# Reading the Binding Surface of PqqD

An exposed β-strand poses a double chemical problem. Its backbone offers hydrogen bonds that demand precise alignment, while the surrounding side chains, some greasy and some charged, each need suitable company. That was the problem presented by PqqD, the bacterial peptide chaperone of pyrroloquinoline quinone biosynthesis.

The target sequence was: MTDKTTLKRPILSPHVRYRWDSLRRQHQLIFPEGMLILNPPSAAILTRCDGRPLDALMEDLVTEFPSAKPHDDVRDFLEEMTRRGFVHEADPDD

The starting design, an 85-residue minibinder, was: MEVEKKAVFKLPEGEEVEVEAIKYGFTIPLSILLRIRIKKAKEKEREIIVAGPPSKETPEELIEKGKKIAEENVEVLKELAEEEQ

Predicted structure:
């Protein structure tokens, strides 16, 4: 009875935004209740959550990081971000 | 995700801070390591969540890291609250 939780077109939720804090040299995801401090791999994933197909996102990550095999790790991370409300399924007409 | 260790302290301006070190159930390179909740009287609670790879640090070491992160980043939360007005 496992339903699919994998997003097809991941996108940051409407009240969530990415920013780089140059004073703290820090990738940040900002939301009304606070912030998420990102490491470089997390930031790479989330800045590509713009509604593109997941396969395109994966391909871009593999191109930028050719030694990595990110597929399962990215999927797990996106599931956690979805559970926390930071990421959701994009509307295909947007 | 299970809280492995928790500490409570106050920042100099009276903010009450709770830091939680998070126990891994799996080894993944992208996990939640710390949850930091910051509360000041009559203001809504704000939080800082820290993502990172699985850590070899002890829960005690993660708590100390969380205290430093809270001190360094509470001003970000204040700046953002002012911009929302």

Every structure and binding outcome here was computed, not measured.

In the starting model, the binder's fourth strand ran alongside the target, with E47, I49 and A51 making backbone hydrogen bonds along target E33, M35 and I37. The binder's helix lay over target R24, I30 and M35, and a loop placed binder L30 against target P41, S42 and F77. A script made each candidate from the incumbent, the best design up to that point.

## The paired strand and its flanks

The first candidate put I48Y into the binder, and predicted affinity fell sharply. The isoleucine had rested against target M35 and I37, whereas the tyrosine variant could not be placed reliably. A long ring with a polar tip may have been too much for that hydrophobic spot.

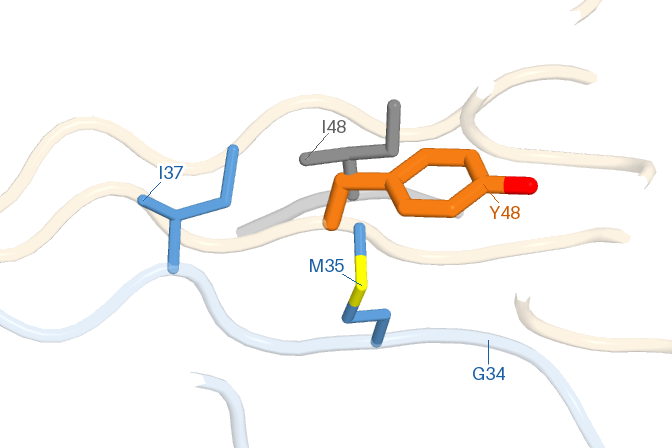
I48Y, with the old side chain in gray, the new one in orange, and target G34, M35 and I37 in blue. In every panel, a dashed line is a polar contact in that particular model; only those that persist from model to model count as bonds in the text.

E72H, on the helix, likely left complex formation unaffected. Either residue made a backbone hydrogen bond to target R24, which may be why the side chain mattered little. A tie left the incumbent in place, here and throughout.

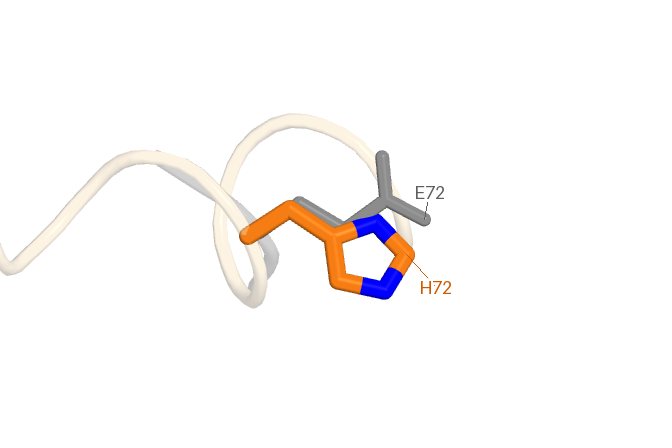
E72H, with no target residue near enough to draw.

After L30A, the binder showed rough parity with the incumbent in predicted affinity. Alanine kept the loop in contact with target S42 and F77 but let go of P41, while binder Y24 gained a hydrogen bond to target E80. The full leucine was apparently dispensable.

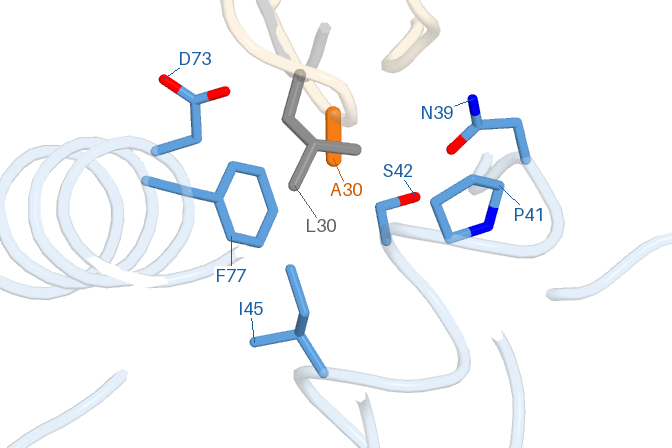
L30A among target P41, S42, I45 and F77.

The I32F mutant was expected to bind much as the incumbent did. On the third strand, isoleucine had only grazed target L36, E80, M81 and R84. Phenylalanine settled against the last two, but closer contact brought no clear advantage.

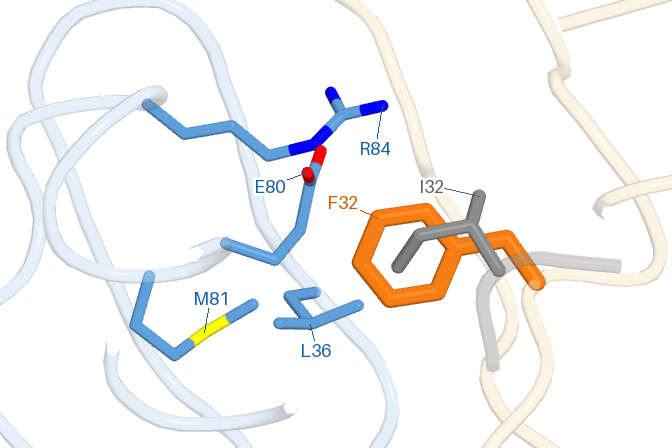
I32F beside target L36, E80, M81 and R84.

Where E75A was made, modelled affinity was preserved. This helix glutamate had no lasting partner on the target, and alanine merely brushed target R24, so little seemed to be at stake.

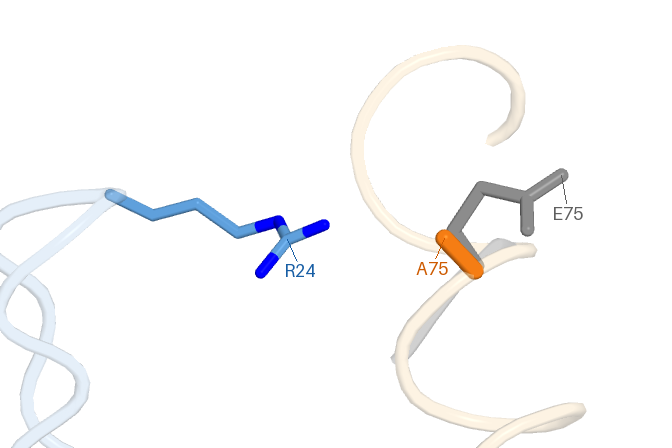
E75A near target R24.

When L30Y/E47N went into the binder, predicted affinity fell. Tyrosine held on to target P41 and F77 but lost S42. Asparagine kept the strand's backbone bonds to target E33 and M35 and added a hydrogen bond to the E33 backbone. The cost could have come from the bulkier ring or the lost charge, and the pair was discarded.

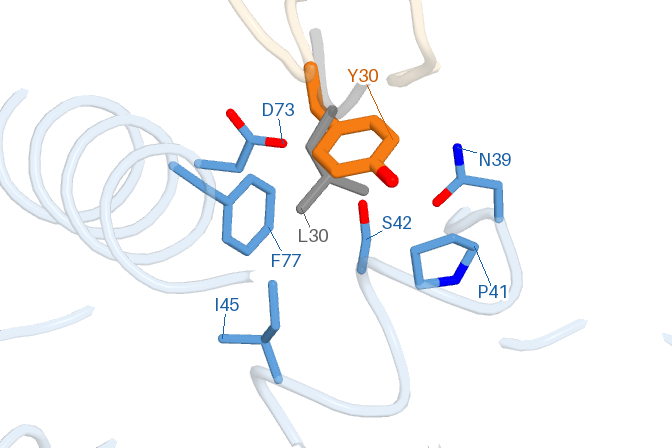
L30Y among target P41, S42, I45 and F77.

## The helix face and the strand's ends

R46I/L80M likely disfavored complex formation, and heavily. Binder R46 had skimmed target P32 and E33, and binder L80 had leaned on target I30. The variant yielded no trustworthy arrangement, so contacts could not tell us whether losing the arginine or introducing the flexible methionine mattered more.

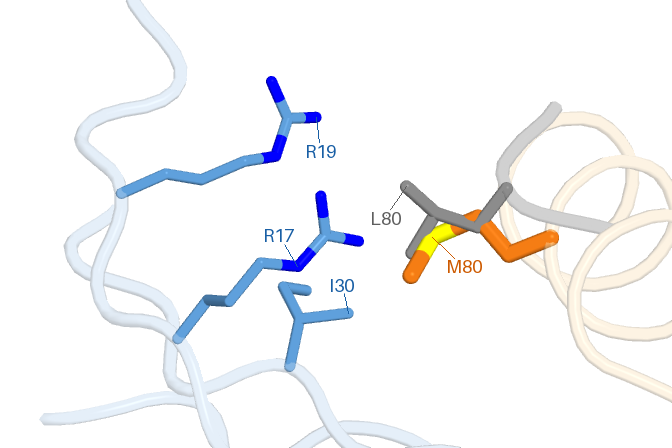
L80M with target R17, R19 and I30.

After I48W/A51H, the binder showed a large loss in predicted affinity relative to the incumbent. Binder I48 had covered target M35 and I37, and binder A51 had bonded to the I37 backbone. With both enlarged, the modelled complex became uncertain. Crowding along the strand would fit the I48Y result, although the histidine may have shared the blame.

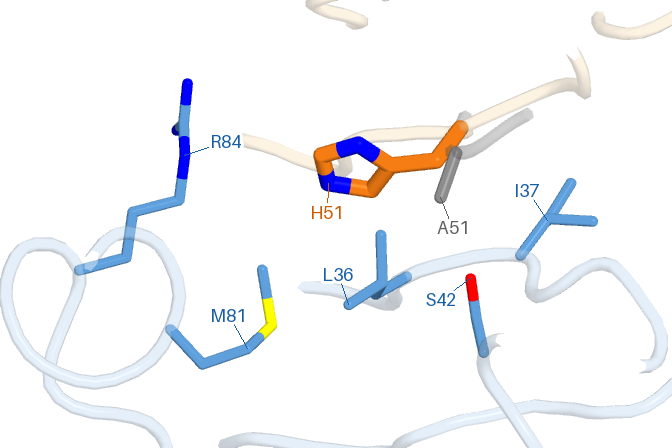
A51H laid onto the earlier design's pose, with target L36, I37, S42, M81 and R84.

The E79W mutant was predicted to bind about as well as the incumbent. Glutamate had hovered at the fringe of target R19 and R24, and tryptophan made only glancing contact with R19. An aromatic ring can stack on arginine, but this one apparently found little to hold.

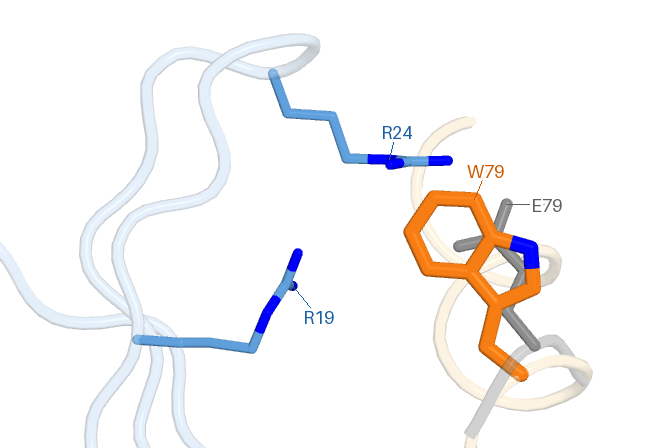
E79W near target R19 and R24.

Where I32Q/E83W was made, computed affinity slipped. Glutamine exchanged the isoleucine's faint contacts for a hydrogen bond to target R84. Tryptophan gave up the glutamate's salt bridge to target R17 for a light touch, and binder I49 lost contact with target F86. The missing salt bridge was a plausible cause, though no candidate isolated it.

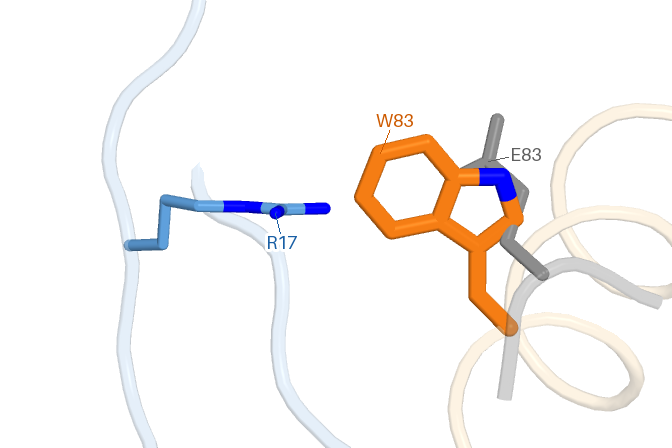
E83W beside target R17.

With E45Y in the binder, predicted affinity dropped. Old and new loop residues alike scarcely reached target E33. Binder M1 lost contact with target E80, but that had also happened in tied candidates, so the contacts left this result unexplained.

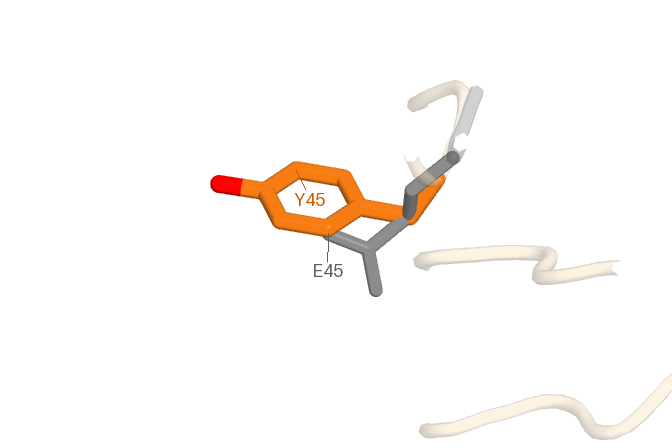
E45Y, with no target residue within drawing distance.

G52N/I69M was predicted to disfavor complex formation strongly. Binder G52 had lain just within reach of target N39, and binder I69 of target I37, but the variant had no dependable placement. Glycine permits backbone shapes and close approaches that other residues resist. Its loss might have mattered, as might the methionine. The starting design remained the incumbent.

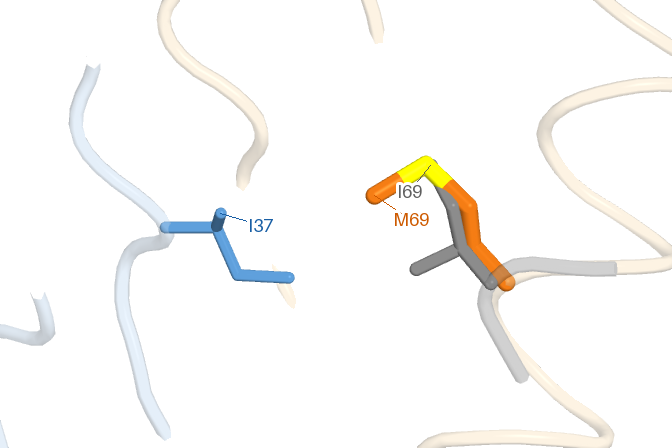
I69M near target I37.

## Around the target's turn and strand

After L80I, the binder showed a gain in predicted affinity over the incumbent. Leucine had contacted target I30 alone, while isoleucine also reached P32 and G34 in the target's turn. The two side chains are the same size, but isoleucine branches nearer the backbone, a shape that seemingly suited this surface.

Elsewhere, binder R46 settled against target E33, binder N73 met target M35, and binder E79 formed a salt bridge with target R19. The latter two contacts had also appeared in ties, making them weaker explanations. L80I was carried forward.

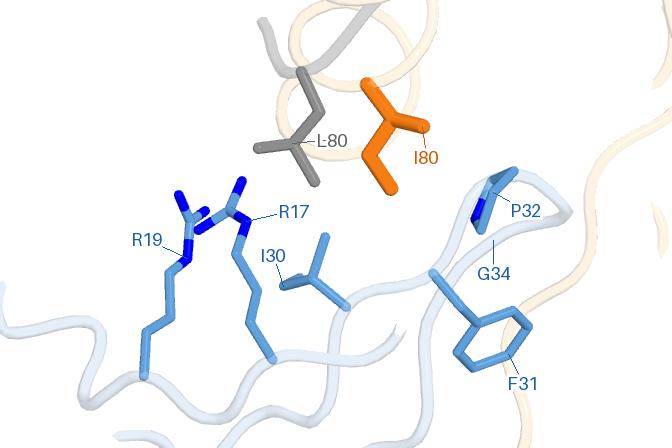
L80I with target I30, F31, P32 and G34.

The I28F/A51V mutant was expected to bind more avidly than this new incumbent. Valine kept the backbone bond to target I37 and added hydrophobic contact with target L38. At binder position 28, phenylalanine stayed as marginal to target D73 as isoleucine had been, although neighbouring T27 now rested on that aspartate.

Valine is compact and favors strands, so it may have fitted where a larger residue would struggle. Still, neither replacement was tried alone, and both entered the incumbent.

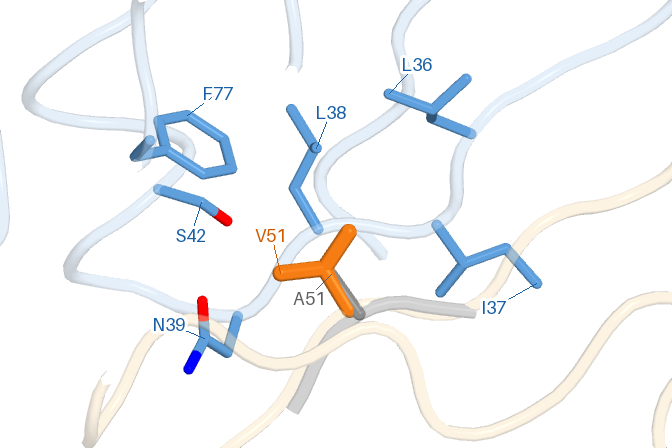
A51V with target L36, I37, L38 and N39.

Where L33M/R46K was made, predicted affinity held. Binder position 33 had no persistent target contact before or after. Lysine reproduced the arginine's hydrogen bond to the backbone of target P32 and its contact with target E33, suggesting that either long, positive side chain would serve. The pair was not kept.

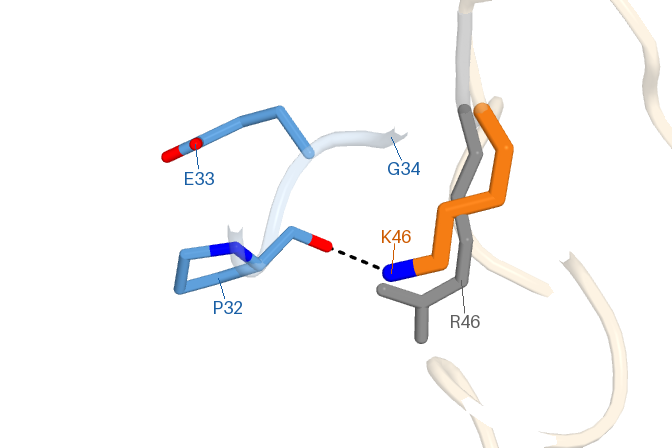
R46K beside target P32, E33 and G34.

L33M by itself likely made no real difference to complex formation. Neither leucine nor methionine engaged the target steadily, and binder T27 lost its contact with target D73 at no evident cost. The incumbent stood.

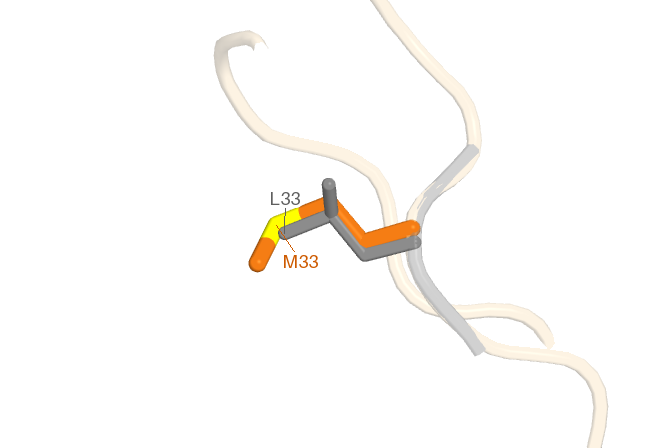
L33M, with no target residue close enough to show.

## The interface as a whole

The best design carried I28F/A51V/L80I and was predicted to bind far better than the starting design, with a confidently modelled interface.

Its sequence was: MEVEKKAVFKLPEGEEVEVEAIKYGFTFPLSILLRIRIKKAKEKEREIIVVGPPSKETPEELIEKGKKIAEENVEVLKEIAEEEQ

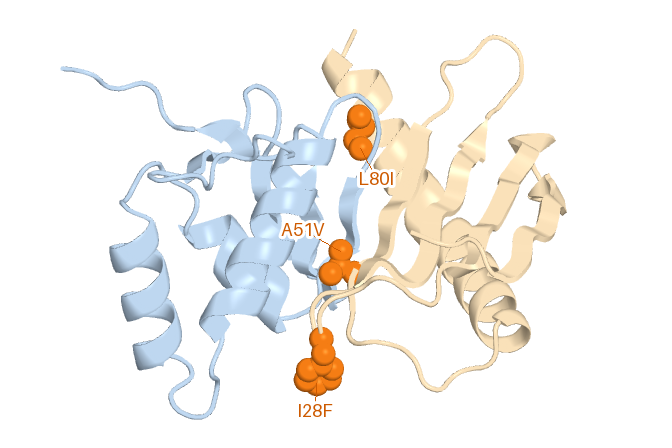
The final complex, with the target in pale blue, the binder in pale orange, and side chains that differ from the start as orange spheres.

So what did this target want? The predictions favored a binder strand paired through positions 47, 49 and 51 with target E33, M35 and I37. Compact hydrophobic side chains suited it: isoleucine at 48 and 49, and valine at 51, which arrived together with phenylalanine at 28.

On the binder's helix, they favored isoleucine at 80 against the target's turn, while the unchanged V76 and L77 covered target M35. Around that core, the best model paired binder E79 and E83 with target R19 and R17, though position 79 had earlier tolerated tryptophan. Binder position 46 accepted arginine or lysine, 30 accepted leucine or alanine, and 32 accepted isoleucine or phenylalanine.

The clearest thing to avoid was a large aromatic at binder position 48, and tyrosine at 45 was also disfavored. L30Y/E47N, R46I/L80M, I48W/A51H, I32Q/E83W and G52N/I69M were warnings about pairs, with individual blame unresolved. Overall, the predictions favored preserving the backbone pairing and refining the hydrophobic fit beside it with modest, branched side chains.